The antibody Fv in this work covered a largely helical face of a SPOR domain-containing protein from Methyloceanibacter. That face combined leucines and alanines with several arginines and a short exposed loop.

Target sequence: MAEPATETEETQEPAEIAALDPVTLPPAANDGSTRYGIEIGSVAKRDELRPLWREYLTKHAALVAGLQPRRVRAPDNRWRLIAGPFANAQDAEGACSLFKRAERPCAATVYAGDAL

Starting antibody: VH: EVQLQQSGPELVKPGASVKMSCKASGYTFGNFFMNWVKQSHGKSLEWIGRIVDDFDIEFYNQKFKGKATLTVDKSSRTAHMELRSLTSADSALYFCVRPVFFSSSFRDYWGQGTTVTVSS VL: DILLTQSPAILSVSPGERVSFSCRASQSVNLLLHWYQQRTNGSPRLVIKYATTSISGIPSRFSGSGSGTDFTLSINSVESEDIADYYCQQILESPSTFGGGTKLEIK

Co-folded model of the target and the binder:
Amino acid sequence: MAEPATETEETQEPAEIAALDPVTLPPAANDGSTRYGIEIGSVAKRDELRPLWREYLTKHAALVAGLQPRRVRAPDNRWRLIAGPFANAQDAEGACSLFKRAERPCAATVYAGDAL
Amino acid sequence: EVQLQQSGPELVKPGASVKMSCKASGYTFGNFFMNWVKQSHGKSLEWIGRIVDDFDIEFYNQKFKGKATLTVDKSSRTAHMELRSLTSADSALYFCVRPVFFSSSFRDYWGQGTTVTVSS
Amino acid sequence: DILLTQSPAILSVSPGERVSFSCRASQSVNLLLHWYQQRTNGSPRLVIKYATTSISGIPSRFSGSGSGTDFTLSINSVESEDIADYYCQQILESPSTFGGGTKLEIK
């Protein structure tokens, strides 16, 4: 029986709003060029990134003040929103702690990708 | 070093408009925020609004919608605020503010303030 | 809008005393609260960011504590240069809002 007994649609977990797996940050490059960022969203289509960033600037300005957005294509063909730069991993991790307390998705990462 | 230099004091009549400037040095407006704050007679601080040069963001405190207009001239790195239909209630000290970055190595920056005096 | 209530309106203390400034929010602002110092004829300057984080160039005698709705700025040994008005600001929601301020006087 494939029937969901008590509901009109398949049982679904709530969509994880950009629930991001922890990622080990790479060590800094020897030339001091490594910059860090925070991944603060994941969307299916590239053209959804600018609206997401505008939402941050409008509704969550304190979380993103002074940060610049980048886009990164993930192996699963999704698009990730990266904000930064941060001078070190600790600052990126500190920002994510604040994001998570505000119930916003965040994972520290490398400040990579193309300008949004 | 970021510095915000505001235009000088304004003495104006009721009903007039005033446009003040905030010139930034050492600061790139792209992807940065500029806030504006009103300080009434010595004490009360009120947030007027925010302009972010990229992404066409202008957000106004509802109290100042229709009163204040925020703009940026990116080539001269100058932010402006225009106040229209001035009354004595608009007499105040007005600051432009570059908000603090989360990074511990950065701080906020405030202009020196522009005094607006509306008198008949 | 989130209302911030600062108390007391005036603190009058002797040099070397510990002083605490109170800021209470009408709803939780988590850690999204800043503390500012404004000396006579000066612009405000940030002394504590995000409720508890110190600022480079601000004396270590300044500290912040609290989260949610109740916040405290402390100076653990007041000096005459600390004479100023002190404001809290919530940055959780736009429009951002400030408390009414607390004036610090030195006896």
């Amino acid at each position: 029986m494939a029937e969901p007994a008590t509901e009109t649609e398949e049982t679904q977990e709530p969509a994880e709003i950009a629930a991001l797996d922890p990622v080990t940050l790479p060590p800094a490059a020897n030339d001091g060029s490594t910059r860090y960022g925070i991944e603060i969203g994941s969307v299916a289509k590239r053209d959804e990134l600018r609206p997401l960033w505008r939402e941050y600037l409008t509704k969550h300005a304190a979380l993103v003040a002074g940060l610049q957005p980048r886009r990164v294509r993930a192996p699963d063909n999704r698009w990730r929103l990266i904000a930064g730069p941060f001078a070190n991993a600790q600052d990126a991790e500190g920002a994510c702690s604040l994001f998570k307390r505000a119930e916003r998705p965040c994972a520290a990462t490398v400040y990579a990708g193309d300008a949004l | 070093e970021v510095q915000l230099q505001q235009s000088g004091p304004e003495l104006v009549k009721p009903g007039a408009s005033v446009k003040m400037s905030c010139k930034a040095s050492g600061y790139t407006f792209g992807n940065f925020f500029m806030n504006w704050v009103k300080q009434s007679h010595g004490k009360s601080l009120e947030w007027i609004g925010r302009i972010v040069d990229d992404f066409d963001i202008e957000f106004y405190n509802q109290k100042f919608k229709g009163k204040a207009t925020l703009t940026v001239d990116k080539s001269s790195r100058t932010a402006h605020m225009e106040l229209r239909s001035l009354t004595s209630a608009d007499s105040a000290l007005y600051f432009c503010v570059r908000p603090v970055f989360f990074s511990s190595s950065f701080r906020d920056y405030w202009g020196q303030g522009t005094t607006v005096t509306v008198s008949s | 809008d989130i209302l911030l209530t600062q108390s007391p309106a005036i603190l009058s203390v002797s040099p070397g005393e510990r002083v605490s400034f109170s800021c209470r929010a009408s709803q939780s602002v988590n850690l999204l609260l800043h503390w500012y110092q404004q000396r006579t004829n000066g612009s405000p300057r940030l002394v504590i960011k995000y409720a508890t984080t110190s600022i480079s160039g601000i004396p270590s005698r300044f500290s912040g504590s609290g989260s949610g709705t109740d916040f405290t700025l402390s100076i653990n040994s007041v000096e005459s240069e600390d004479i100023a008005d002190y404001y809290c600001q919530q940055i959780l929601e736009s429009p951002s809002t400030f408390g009414g301020g607390t004036k610090l006087e030195i006896k």

All structures and outcomes described here were computed, and none was measured. Residues were numbered sequentially along each chain, without an antibody numbering scheme. Antibody residues are marked heavy or light, and the rest belong to the target. Each round was compared with the parent, the best design up to that point.

At the outset, heavy CDR-H2 lay along the target helix bearing Arg54 and Leu57, while CDR-H3 reached the loop at Ala65 and Gly66 and a second helix at Ala95 and Leu98. The light chain covered Ala62, Leu63, Leu98 and Arg101.

Round 1 combined heavy Phe55→Val with heavy Ser104→Asn, and the design ranked far worse. In the parent, heavy Phe55 packed against Arg50, Trp53, Leu57, Pro69 and Leu116, and its backbone hydrogen-bonded to Arg54. Heavy Ser104 had no consistent contact. The variant could not be placed on the target with confidence. Valine was probably too short to span the patch, although the two edits were not separated.

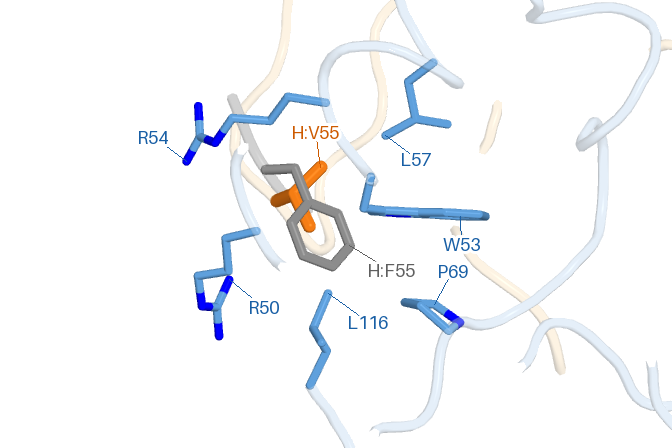
Heavy Phe55→Val is shown beside target Arg50, Trp53, Arg54, Leu57, Pro69 and Leu116, with the old side chain gray, the new one orange and the target's residues blue. The close-ups each come from a single predicted structure, whose polar contacts are dashed; only those that persist from model to model count as bonds in the text.

Round 2 paired heavy Phe101→Tyr with light Ser94→Tyr and came out behind in the prediction. The CDR-H3 ring had rested on Ala65 and Gly66, but as tyrosine it kept only Ala65. In CDR-L3, light Tyr94 packed on Ala61, where serine had merely grazed Thr58. The pose shifted, separating heavy Phe102 from Gly94 and light Leu32 from Leu98. The added bulk may have displaced the antibody, but neither tyrosine could be singled out.

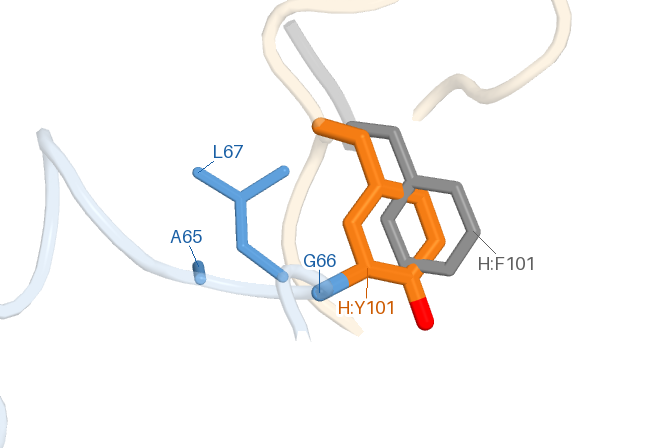
Heavy Phe101→Tyr is shown with target Ala65, Gly66 and Leu67.

In round 3, heavy Arg50→Ala and heavy Phe102→Tyr were together predicted to be severely damaging. Heavy Arg50, in CDR-H2, had packed on Ala61, and alanine made no lasting contact. Heavy Tyr102 retained Ala95 and Leu98 but lost Gly94. The antibody moved, bringing heavy Phe59 onto Leu57. Either removing the long arginine or putting a hydroxyl into nonpolar surroundings could have been costly.

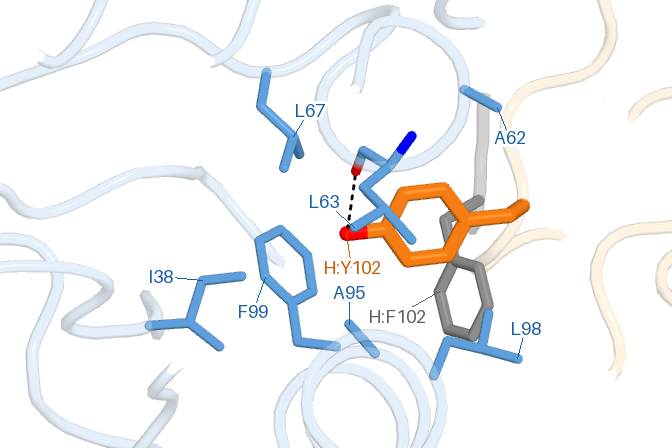
Heavy Phe102→Tyr is shown among target Ile38, Ala62, Leu63, Leu67, Ala95, Leu98 and Phe99.

Round 4 made the single edit light Ile91→Arg, which ranked far lower. The CDR-L3 isoleucine had packed on Ala62, whereas the arginine variant gave no reliable pose. An alanine methyl group offers nothing to compensate a buried charge, so arginine was probably both too long and too polar for this spot.

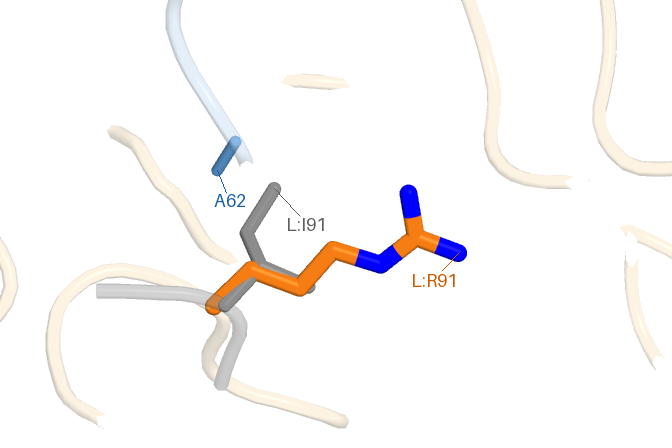
Light Ile91→Arg is shown next to target Ala62.

Round 5 brought together heavy Phe33→Tyr, light Tyr50→Ser, light Ile91→Val and light Leu92→Val, and it ranked worse. In CDR-H1, heavy Tyr33 kept Leu57 but gave up Ala65. In CDR-L2, light Tyr50 had hydrogen-bonded to the Ala62 backbone and packed on Leu98, while serine lost the bond and only brushed the leucine. Light Val91 still packed on Ala62, and light position 92 stayed at the fringe of Lys59.

The pose changed too. Heavy Val52 gained Leu57, heavy Phe102 traded Gly94 for Ala62 and Leu63, and light Leu32 left Leu98. Losing the light-chain tyrosine was a plausible cause of the decline, though four simultaneous edits left that open.

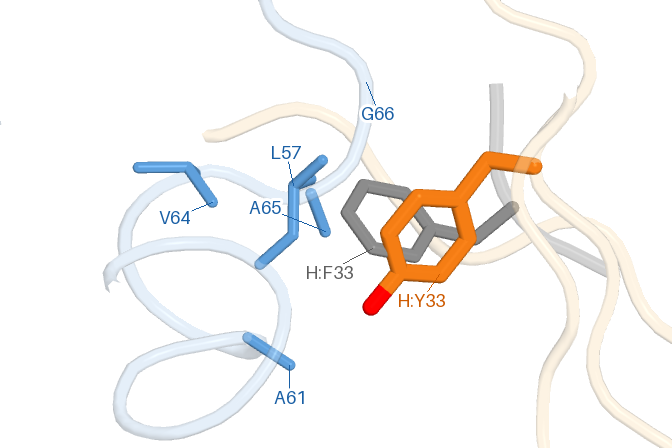
Heavy Phe33→Tyr is shown with target Leu57, Ala61, Val64, Ala65 and Gly66.

Light Leu32→Val, alone in round 6, was predicted to be damaging. This CDR-L1 leucine had bridged Leu63 and Leu98. Valine packed on neither and made only slight contact with Ala62, and elsewhere heavy Phe55 lost Pro69. Both side chains are hydrophobic, so the missing reach was the likely problem.

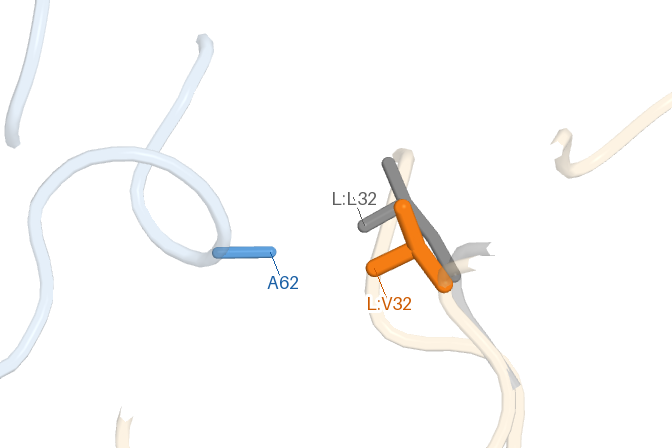
Light Leu32→Val is shown near target Ala62, with the old binder laid onto the new pose.

Round 7 introduced heavy Ile57→Val and light Asn30→Ser, and the pair ranked higher. In CDR-H2, valine packed on Arg54 and Leu57 just as isoleucine had. In CDR-L1, asparagine had packed on Arg101 and hydrogen-bonded to its backbone, whereas serine hardly reached it. These contacts did not explain the gain. Both edits were carried into the new parent.

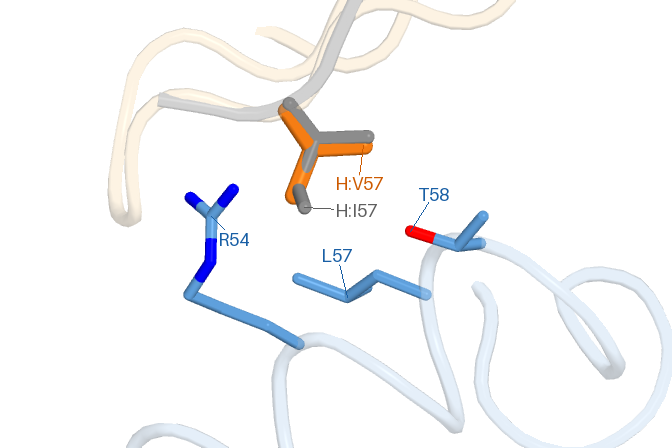
Heavy Ile57→Val is shown with target Arg54, Leu57 and Thr58, the old binder being laid onto the new pose.

With light Ser30→Gln and light Leu31→Arg, round 8 ranked lower. Glutamine extended far enough to hydrogen-bond to the backbones of Arg101 and Ala102. Light Arg31 packed on Arg101 as leucine had, but it brought two positive charges close together. Repulsion may have outweighed the new bonds, although glutamine was never tested alone.

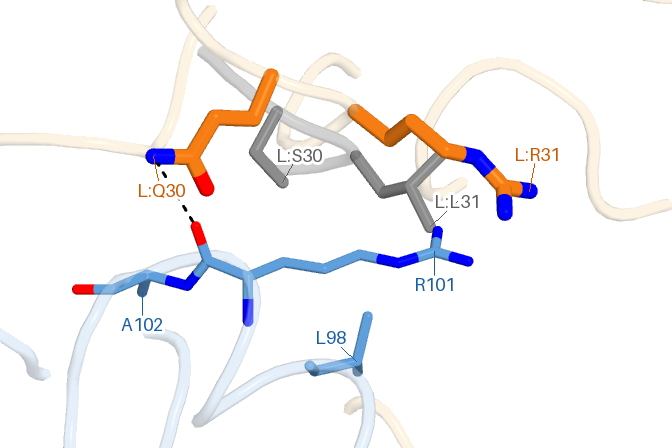
Light Ser30→Gln and Leu31→Arg are shown with target Leu98, Arg101 and Ala102.

Round 9 tested light Ser96→Tyr, which came out behind in the prediction. The CDR-L3 serine had made no regular contact with the target, and the tyrosine only skimmed Thr58 and Ala61. The ring evidently added bulk with little packing in return, but the contacts gave no clear reason for the drop.

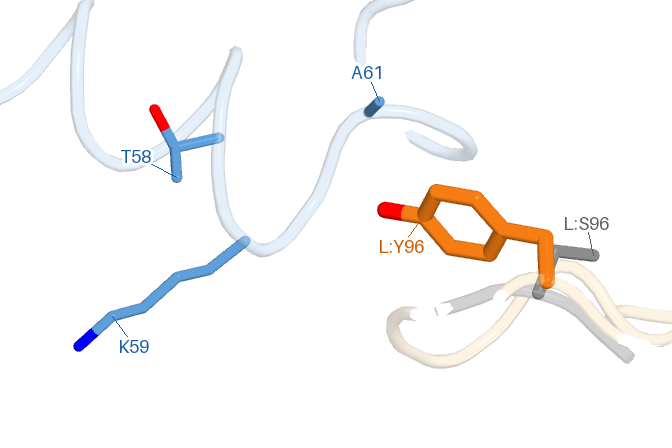
Light Ser96→Tyr is shown near target Thr58, Lys59 and Ala61.

In round 10, heavy Phe102→Leu was predicted to be advantageous. In the parent, the ring lay against Phe86, Gly94, Ala95 and Leu98. Leucine kept Ala95, packed on Leu63 and Phe99, and formed a backbone-to-backbone hydrogen bond with Ala65. A smaller, branched side chain seemed to fit between the helices better than a flat ring, perhaps letting CDR-H3 settle against the target loop. This design became the parent.

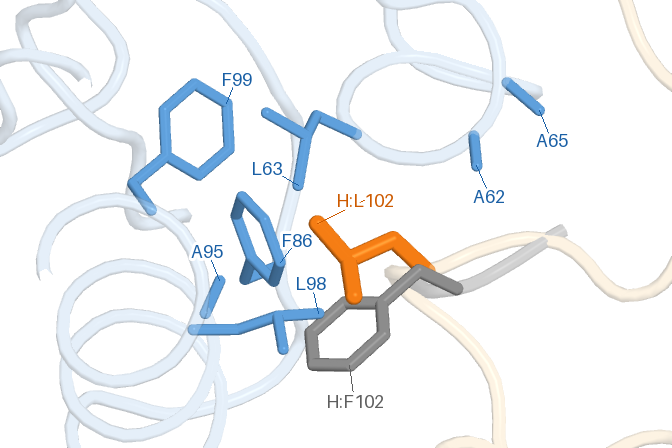
Heavy Phe102→Leu is shown among target Ala62, Leu63, Ala65, Phe86, Ala95, Leu98 and Phe99.

Heavy Phe101→Pro followed in round 11 and ranked worse. Packing on Ala65 and Gly66 dwindled to a glancing touch. Heavy Phe33 gained contact with Leu57, but light Ser94 lost a hydrogen bond to the Thr58 backbone. Alanine and glycine leave the main chain exposed, a surface that phenylalanine probably covered better than proline could. Proline may also have constrained CDR-H3.

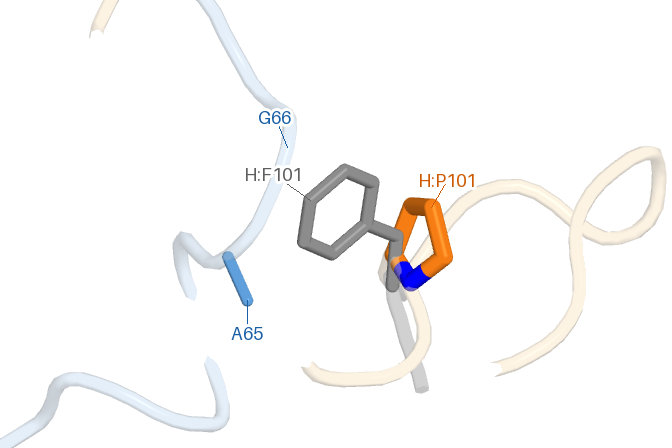
Heavy Phe101→Pro is shown against target Ala65 and Gly66.

Round 12 joined light Ser30→Trp to light Ile91→Met, a combination predicted to be damaging. In this parent, light Ser30 hydrogen-bonded to the Arg101 backbone. Tryptophan kept such a bond and added packing on Arg101 and Ala102. Methionine, however, scarcely met Ala62, and light Leu32 lost Leu63. Extra contact at the rim apparently did not make up for looser packing at the centre, though each edit's share was unknown.

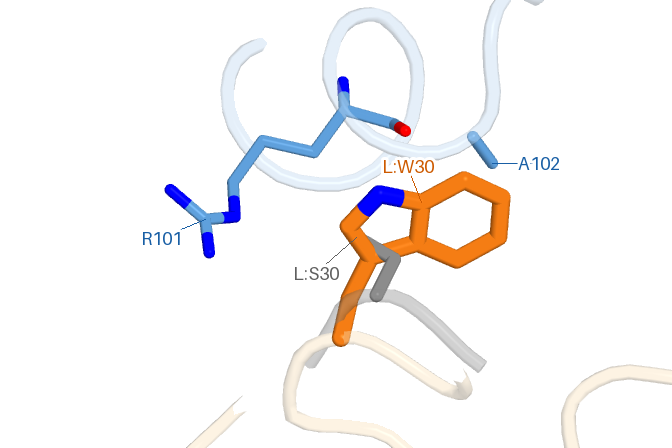
Light Ser30→Trp is shown with target Arg101 and Ala102.

Round 13 combined heavy Gly30→Thr, heavy Phe55→Trp, light Ile91→Val and light Pro95→Leu, and it came out ahead in the prediction. Heavy Trp55 kept the packing on Arg50, Trp53, Leu57 and Pro69 and the backbone bond to Arg54. It also reached Leu116, which phenylalanine no longer did in this parent. Light Val91 preserved the packing on Ala62. Heavy Thr30 gave up the glycine's faint contact with Gln68, and light position 95 had no stable contact before or after. The larger ring was an appealing explanation, but no variant isolated it. All four edits were carried forward.

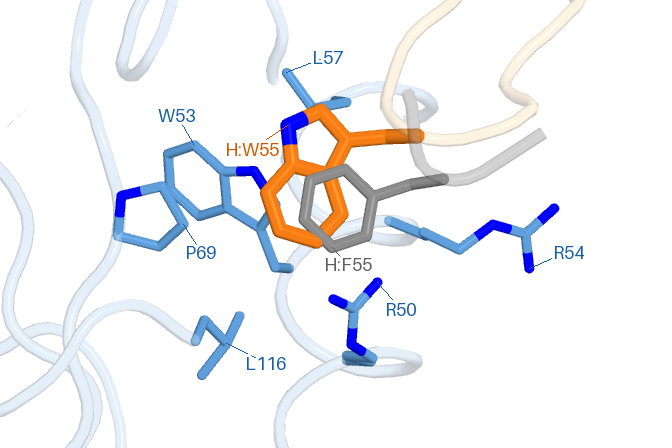
Heavy Phe55→Trp is shown with target Arg50, Trp53, Arg54, Leu57, Pro69 and Leu116, with the old binder laid onto the new pose.

In round 14, heavy Val100→Pro was predicted to be tolerated, ranking about level with the parent. Both residues sat at the edge of contact with Ala65. Heavy Trp55 gained packing on Arg54 and light Tyr50 on Ala62, with no net benefit. Unlike its neighbour heavy Phe101, this CDR-H3 residue had little packing to lose. The parent was retained.

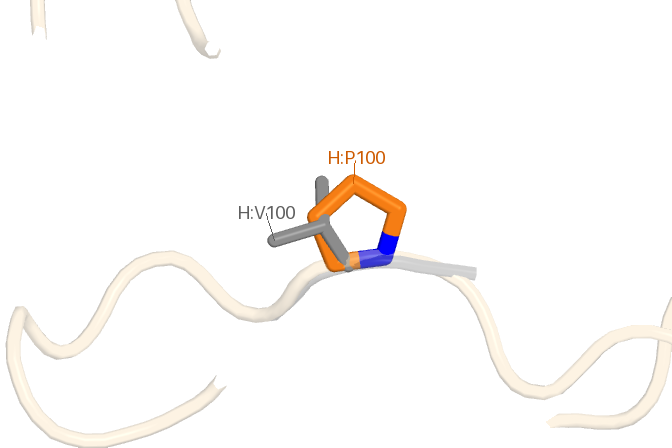
Heavy Val100→Pro is shown with no target residue close enough to be drawn.

The best design overall was the one from round 13, which ranked far higher than the start and had a confidently predicted interface. It carried heavy Gly30→Thr, Phe55→Trp, Ile57→Val and Phe102→Leu, with light Asn30→Ser, Ile91→Val and Pro95→Leu.

Final antibody: VH: EVQLQQSGPELVKPGASVKMSCKASGYTFTNFFMNWVKQSHGKSLEWIGRIVDDWDVEFYNQKFKGKATLTVDKSSRTAHMELRSLTSADSALYFCVRPVFLSSSFRDYWGQGTTVTVSS VL: DILLTQSPAILSVSPGERVSFSCRASQSVSLLLHWYQQRTNGSPRLVIKYATTSISGIPSRFSGSGSGTDFTLSINSVESEDIADYYCQQVLESLSTFGGGTKLEIK

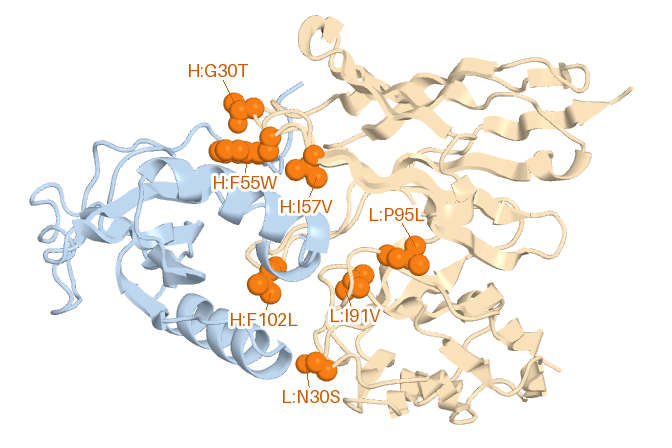
The whole final complex is shown with the target pale blue, the binder pale orange and the side chains that differ from the start as orange spheres.

Taken together, the predictions favored nonpolar side chains sized to each part of this target. Heavy position 55 suited a large aromatic across Arg50, Trp53, Leu57, Pro69 and Leu116, and heavy 101 a phenylalanine over Ala65 and Gly66. Leucine was preferred at heavy 102, where the final model placed it on Leu63, Ala95 and Leu98, and at light 32, between Leu63 and Leu98. Light 91 suited a compact isoleucine or valine against Ala62. Around this core, the best design held hydrogen bonds to the target backbone, from light Tyr50 to Ala62 and from heavy Arg50 and light Ser94 to Thr58.

The single edits argued against arginine facing Ala62, a shorter residue at light 32, proline at heavy 101 and tyrosine at light 96. Less firmly, because the evidence came from combined edits, the predictions also disfavored shrinking heavy 55, heavy 50 or light 50, adding hydroxyls to the contacting phenylalanines, and placing bulk or positive charge beside the target's Arg101.